# A helical minibinder against FabZ

The starting design is a 63-residue minibinder that lays two helices across strands, loops and short helical stretches of its target, the bacterial 3-hydroxyacyl-[acyl-carrier-protein] dehydratase FabZ.

Starting binder: SALARLHERFLEMADEHNERVRAIIEEAEDAGDEAKLMELARQGQADWNRLRDLEFEWLRRNQ

Target: MTVETAVLQSADIMKILETLPHRYPFLMVDRIVEIDGDRSAIGIKNVTANEPHFLGHFPNAPVMPGVLIIEGMAQTAGAICCMSMGGGVPQLVYFMTIDNAKFRKPVLPGDRLEYHVTKVKQRGNIWRFDCVAKVDEAKVAEATVSAMLVPREPS

This is the structural model for those sequences.
């Protein structure tokens, strides 16, 4: 393929599994769309009733933990950074800070959760993303995430 | 509400973490101290994992 610069990329679950080390039950993104290099993307998670973090919350209204929403934001940002480095080489992503976090609406089973991530700063191998989580075009959460991207040593 | 209290708890813990580490991270970045940055990143991830486990435990205990 000789020219792909005008078309935003996407990543399905198989590409995500090649890119991130996260697995059940902590992989919080099913698909990433509108990937613009390492600058921005939209991660997508289909929230279902059958997830382990909802165990024991029925008949109470089950609610996705806020920490897992922010985890999904970071996994989306980390994935596009890893893919921009040529792909196929997994990177460790370590949280450093989480700033300006707000949880505006609960996220429930049945929601199609979108993680809108936009890089705002990079200094060496530390990056900072502004992240907004949306359901049905409504902002449900937001945070600014700083993390360190650590290349794994070749075996 | 229970959800609001959970989120307030999370925000408080995140603010405490940031307060502890922000200046140290900035100093290590300015000095180019990669070993220190790696140590801080490993610590941060460990703290994050602990926060996650605490939130899961709270949700379980509160049905």
């Amino acid at each position: 393929m000789t020219v792909e610069t005008a078309v935003l990329q996407s990543a399905d679950i198989m590409k995500i599994l090649e890119t991130l080390p996260h697995r059940y039950p902590f992989l919080m993104v099913d698909r990433i769309v509108e990937i613009d290099g390492d600058r921005s993307a939209i991660g997508i998670k289909n929230v279902t009733a059958n997830e382990p973090h909802f165990l024991g919350h029925f008949p109470n209204a089950p609610v996705m933990p806020g920490v897992l929403i922010i985890e999904g934001m970071a996994q989306t940002a980390g994935a596009i950074c890893c893919m921009s480095m040529g792909g196929g080489v997994p990177q460790l992503v370590y949280f450093m800070t989480i700033d300006n976090a707000k949880f505006r609406k609960p996220v429930l089973p049945g929601d199609r959760l979108e993680y809108h991530v936009t890089k705002v700063k990079q200094r060496g191998n530390i990056w900072r993303f502004d992240c907004v989580a949306k359901v049905d075009e409504a902002k449900v959460a937001e945070a600014t995430v700083s993390a360190m991207l650590v290349p794994r040593e070749p075996s | 509400s229970a959800l609001a209290r959970l989120h307030e708890r999370f925000l408080e813990m995140a603010d405490e973490h940031n307060e502890r580490v922000r200046a140290i991270i900035e100093e290590a970045e300015d000095a180019g101290d990669e070993a220190k940055l790696m140590e801080l990143a490993r610590q941060g991830q460990a703290d994050w994992n602990r926060l996650r486990d605490l939130e899961f435990e709270w949700l379980r205990r509160n049905q």

Helix 1 runs from target F103 past target D99 to target R123. Helix 2 returns over target M148, F95 and V67, ending near target H57. Residues belong to the binder unless marked as the target's.

All structures and effects described here are computational predictions, assessed at the interface rather than measured. Each variant is built on and compared with the template, the best design so far.

## Polar contacts and the central patch

Is H7R+R22K likely to hurt the interaction? No, predicted binding stays about the same. R7 still rests against target F103 and adds a hydrogen bond to the backbone of target M64, while K22 loses the salt bridge to target D99. The changes may offset each other, or both may matter little.

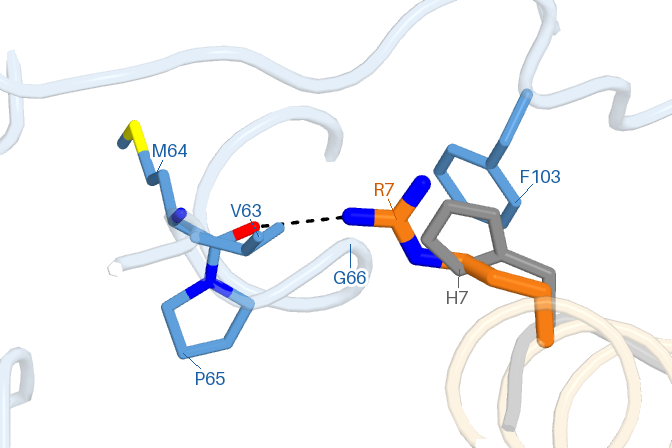
H7R beside target V63, M64 and F103, with the old side chain gray, the new one orange and target residues blue. Each close-up shows one of several predicted models, with close polar atoms joined by dashes; the text counts only contacts that most of the models share.

Does W48I help or harm binding? Neither, really, in the prediction. Tryptophan touches target V67, I70, F95 and I98 and hydrogen-bonds to target E71. The smaller, nonpolar isoleucine keeps only target F95 and I98. The contacts do not explain why this costs so little.

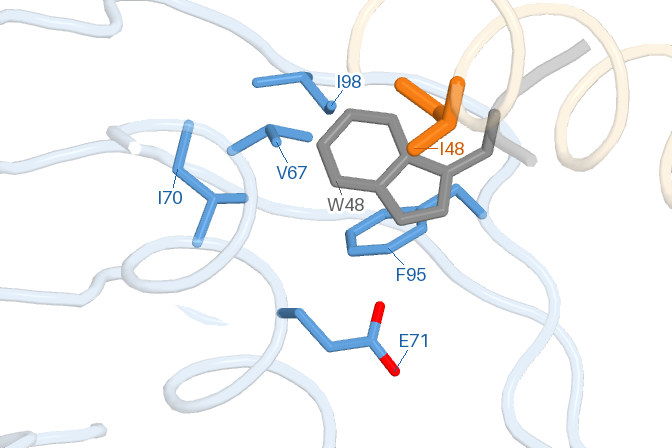
W48I among target V67, I70, E71, F95 and I98.

Is it correct that H7Q+R22K outperforms the template? No, its computed performance is on par. Glutamine takes over histidine's contact with target F103, and this time lysine keeps the salt bridge to target D99, so both positions work much as before.

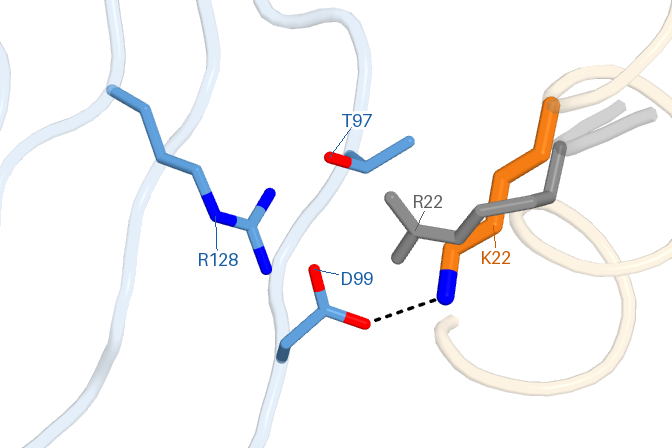
R22K near target T97, D99 and R128.

## The loop around target H57

Would L59V weaken the interaction? No, it is expected to stay about the same. The shorter valine still touches target H57 but loses the backbone hydrogen bond to it and the contact with target P65. A new contact between binder L6 and target F58 may compensate.

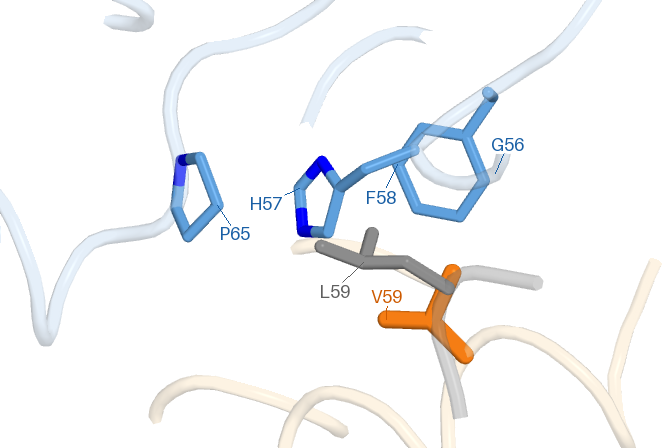
L59V beside target H57, F58 and P65.

Plainly put, does R60E help or harm? Neither, by prediction. Arginine only grazes target H57, and glutamate makes no lasting contact, which probably explains why reversing the charge matters little.

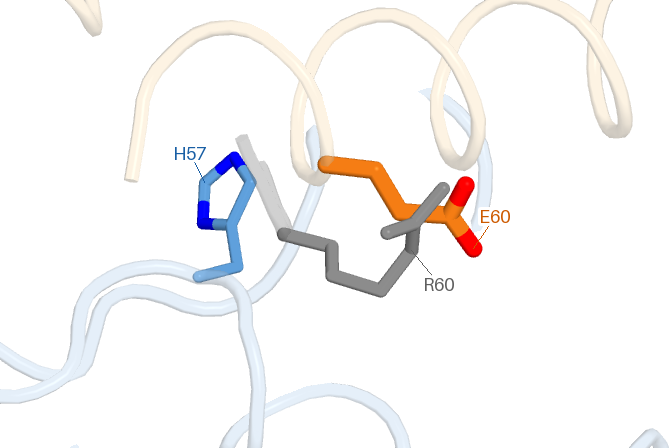
R60E near target H57.

Does Q63M outperform the template? No, the two are modelled as comparable. The binder's terminal residue trades a backbone hydrogen bond to target H57 for nonpolar contact with target L55, and binder E29 gains a backbone hydrogen bond to target R123. The exchange appears roughly even.

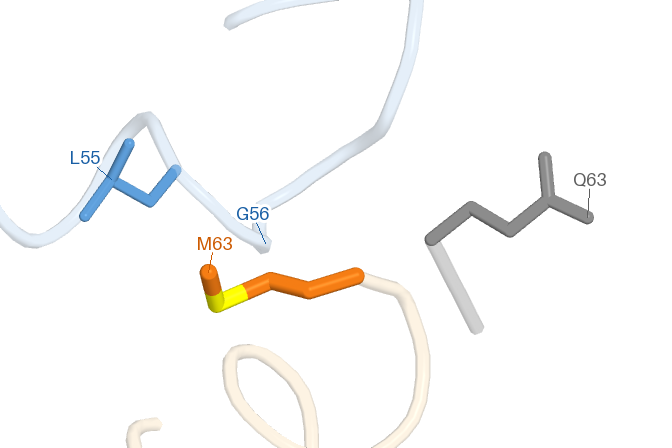
Q63M near target L55 and G56, with the old binder laid onto the new pose.

## Along helix 1

Is R22T likely to hurt binding? No, the prediction hardly moves. Short, neutral threonine gives up the salt bridge to target D99 and merely brushes target T97, suggesting that this bridge is dispensable.

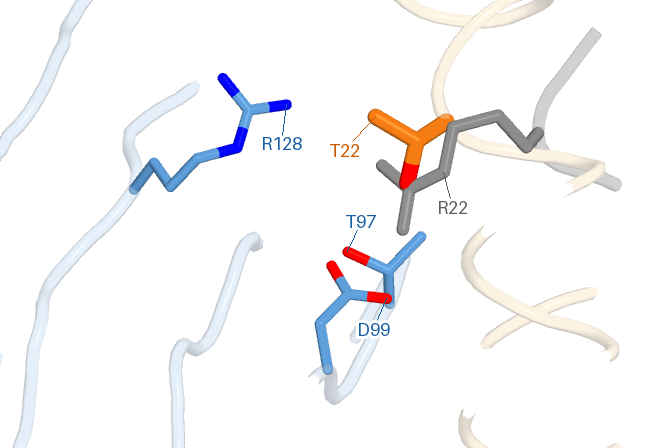
R22T near target T97, D99 and R128.

Does H7R alone help or harm? Neither, as modelled. Arginine again keeps the contact with target F103 and reaches the backbone of target M64. The extra hydrogen bond brings no evident benefit, so it probably was not masking a penalty from R22K earlier.

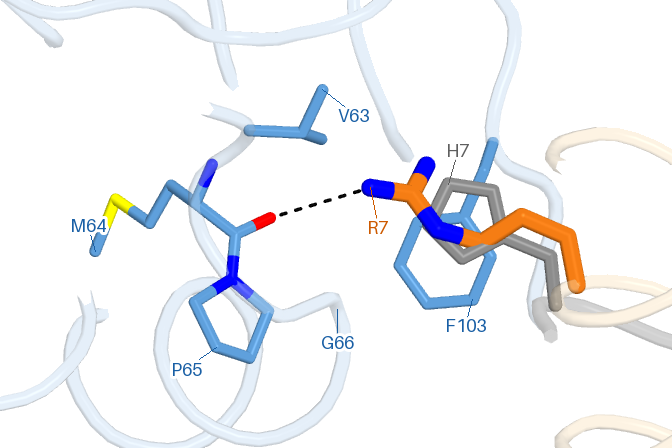
H7R beside target V63, M64 and F103.

Is it correct that L11G+D47M outperforms the template? Yes, it is predicted to bind far better and replaces the starting design as the template. Glycine gives up leucine's contacts with target A101 and F103. D47 has no stable target contact, whereas methionine lightly touches target I98, and binder A41 now meets target M96.

These small gains, accompanied by several losses elsewhere, do not explain so large an effect. Removing bulk may let helix 1 settle, or methionine may suit the nonpolar surroundings better than a charged aspartate. Neither edit is tested alone, so the credit stays with the pair.

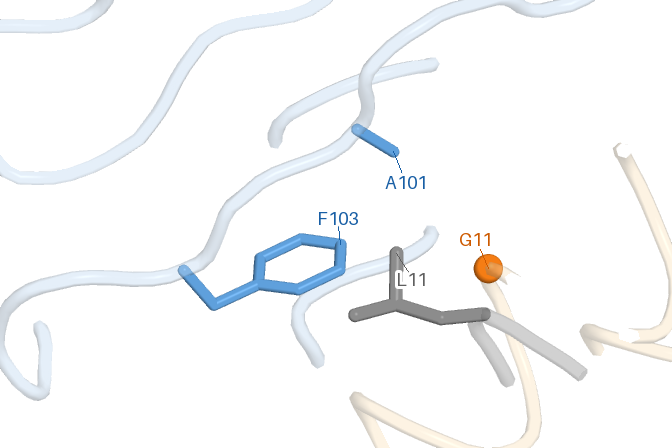
L11G beside target A101 and F103.

Would D30S hurt the interaction? No, computed binding is about unchanged. Serine loses aspartate's salt bridge to target R123, and nearby E29 and L37 shed some packing. An ion pair at the edge of an interface competes with water, which may be why this one seems expendable.

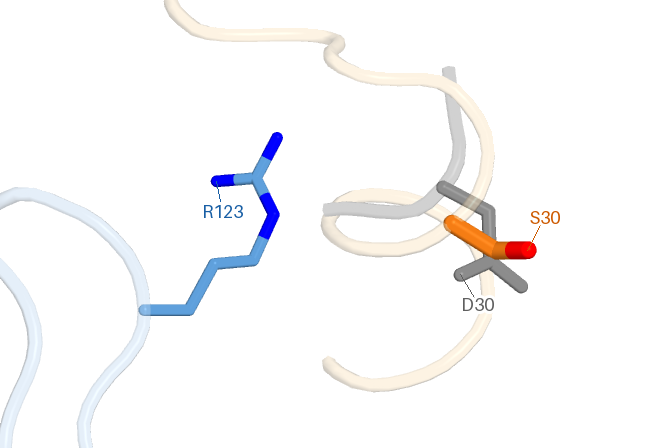
D30S near target R123.

## The binder's ends and the middle of the interface

Does L3E+L59E help or harm binding? It harms predicted binding, and the template stays. Position 3 only skims target V63 with either side chain. Position 59 leaves target P65 for target G56 and H57, and binder F56 loses target L68. Placing charges near these nonpolar surfaces may be costly, though neither edit can be blamed separately.

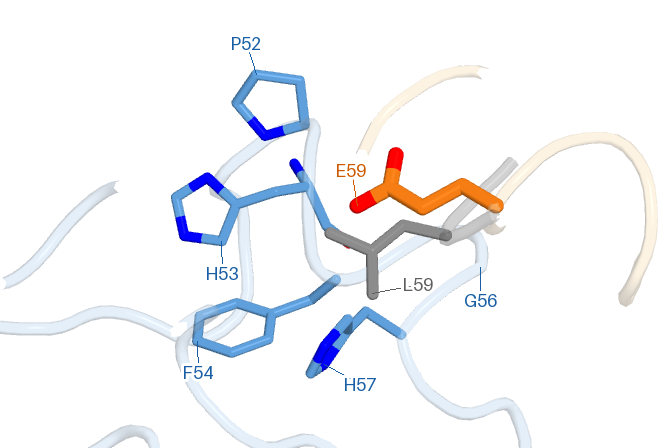
L59E near target H53, G56 and H57, with the old binder laid onto the new pose.

Is it fair to say that N18A outperforms the template? Yes, it is predicted to bind better and is carried forward. Alanine keeps the contact with target T97 but drops asparagine's hydrogen bonds to target D99 and the backbone of target I98. Meanwhile, binder A14 meets target I98, and binder D15 hydrogen-bonds to the backbone of target N100, despite approaching the like-charged target D99. A smaller side chain plausibly lets the helix sit closer.

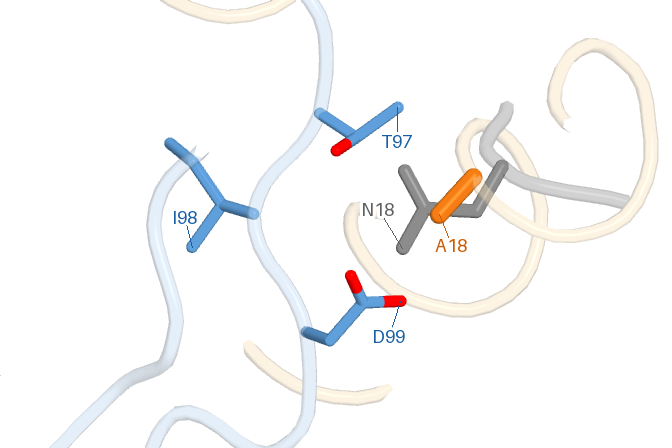
N18A against target T97, I98 and D99.

Is L59Y likely to weaken binding? No, it is expected to hold about steady. Tyrosine retains leucine's contact with target P65, reaches target F58 and hydrogen-bonds to the backbone of target V63. The added contacts bring no clear advantage, so L59 stays.

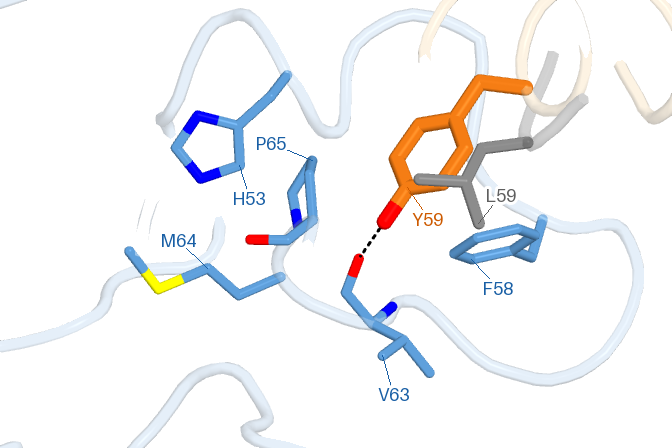
L59Y beside target F58, V63 and P65.

Does W48Y help or harm? It helps predicted binding and joins the template. Tyrosine lets go of target I70 and I98 but keeps target V67 and F95 and the hydrogen bond to target E71. It also lies against that glutamate and hydrogen-bonds to the backbone of target V67. Since isoleucine makes little difference on an earlier template, shrinking the side chain is unlikely to be enough. A ring tipped with a hydroxyl may better match this partly polar site.

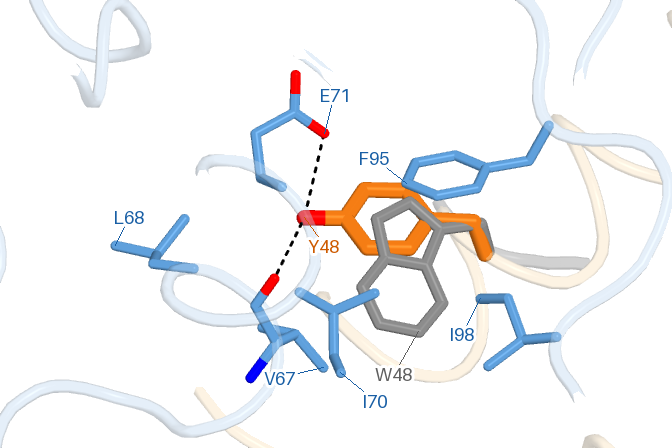
W48Y among target V67, I70, E71, F95 and I98.

## The helical turn and the target's strands

Does A31R outperform the template? No, predicted performance is on par. Neither alanine nor arginine makes a consistent target contact here, so the added length and charge seem to have nothing to act on.

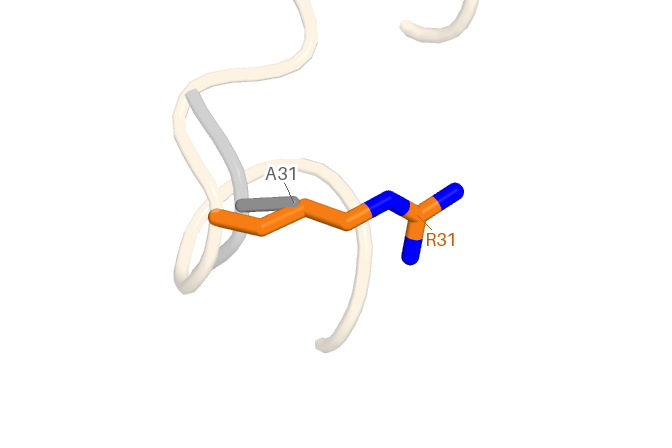
A31R, with no target residue close enough to be drawn.

Is A18L+V21W likely to hurt the interaction? Yes, it is predicted to be far worse and is not kept. In the template, A18 rests on target T97 and V21 just reaches target M96 and T97. The variant cannot be placed reliably on the target, so its contacts are unknown. Two larger side chains may crowd a close-fitting surface, consistent with N18A, but their effects cannot be separated.

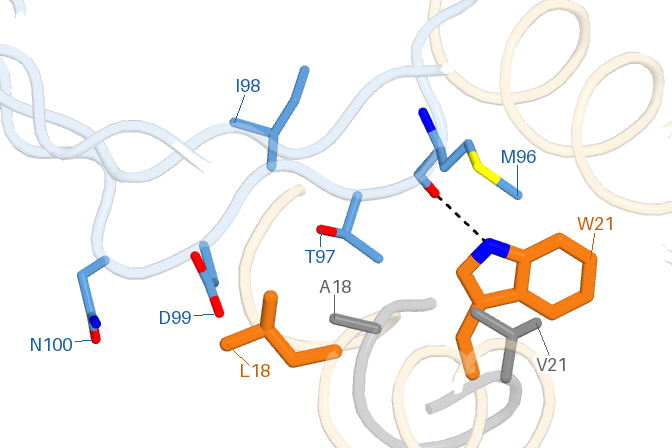
A18L+V21W with target M96 through N100.

Plainly put, does L37F help or harm? It harms modelled binding, so leucine stays. Both side chains touch target I126 and M148. Around the ring, binder E29 loses target I126 and forms a salt bridge with target K121, while binder M38 and L40 gain packing. The contacts offer no clear explanation, though a rigid ring may fit less comfortably.

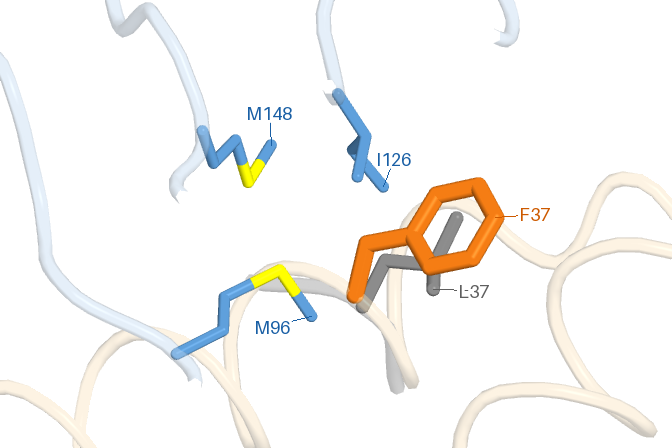
L37F beside target M96, I126 and M148.

## The interface as a whole

The best design carries L11G+N18A+D47M+W48Y. It is predicted to bind far better than the start, with a confidently modelled interface.

Final binder: SALARLHERFGEMADEHAERVRAIIEEAEDAGDEAKLMELARQGQAMYNRLRDLEFEWLRRNQ

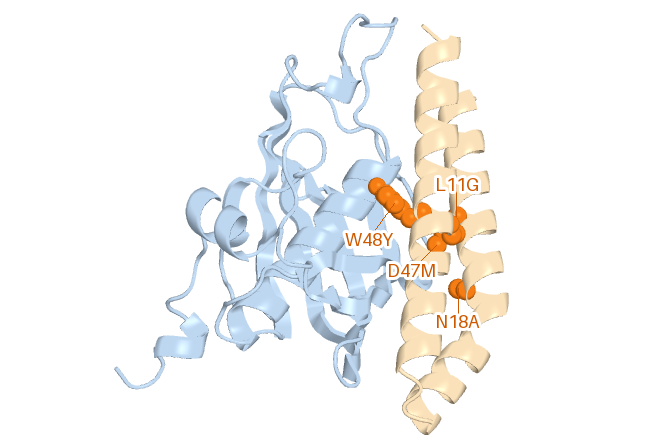
The final complex, with the target pale blue, the binder pale orange and side chains that differ from the start as orange spheres.

The predictions favor a close, largely nonpolar fit along the target's strands. That means small alanine at binder position 18, leucine rather than phenylalanine at 37, and glycine at 11 together with methionine at 47. At 48 they favor tyrosine, which combines packing with hydrogen bonds to target V67 and E71. Binder I25, M38, A41 and F56 supply further packing, and Q45 and E55 hydrogen-bond to the target backbone, although no variant tests these positions.

The predictions argue against enlarging positions 18 and 21 together or placing glutamates at both 3 and 59. They are largely indifferent to the salt bridges from 22 and 30 and to extra hydrogen bonds from 7 or 59. On this surface, they appear to reward how well the helices sit more than how many contacts they make.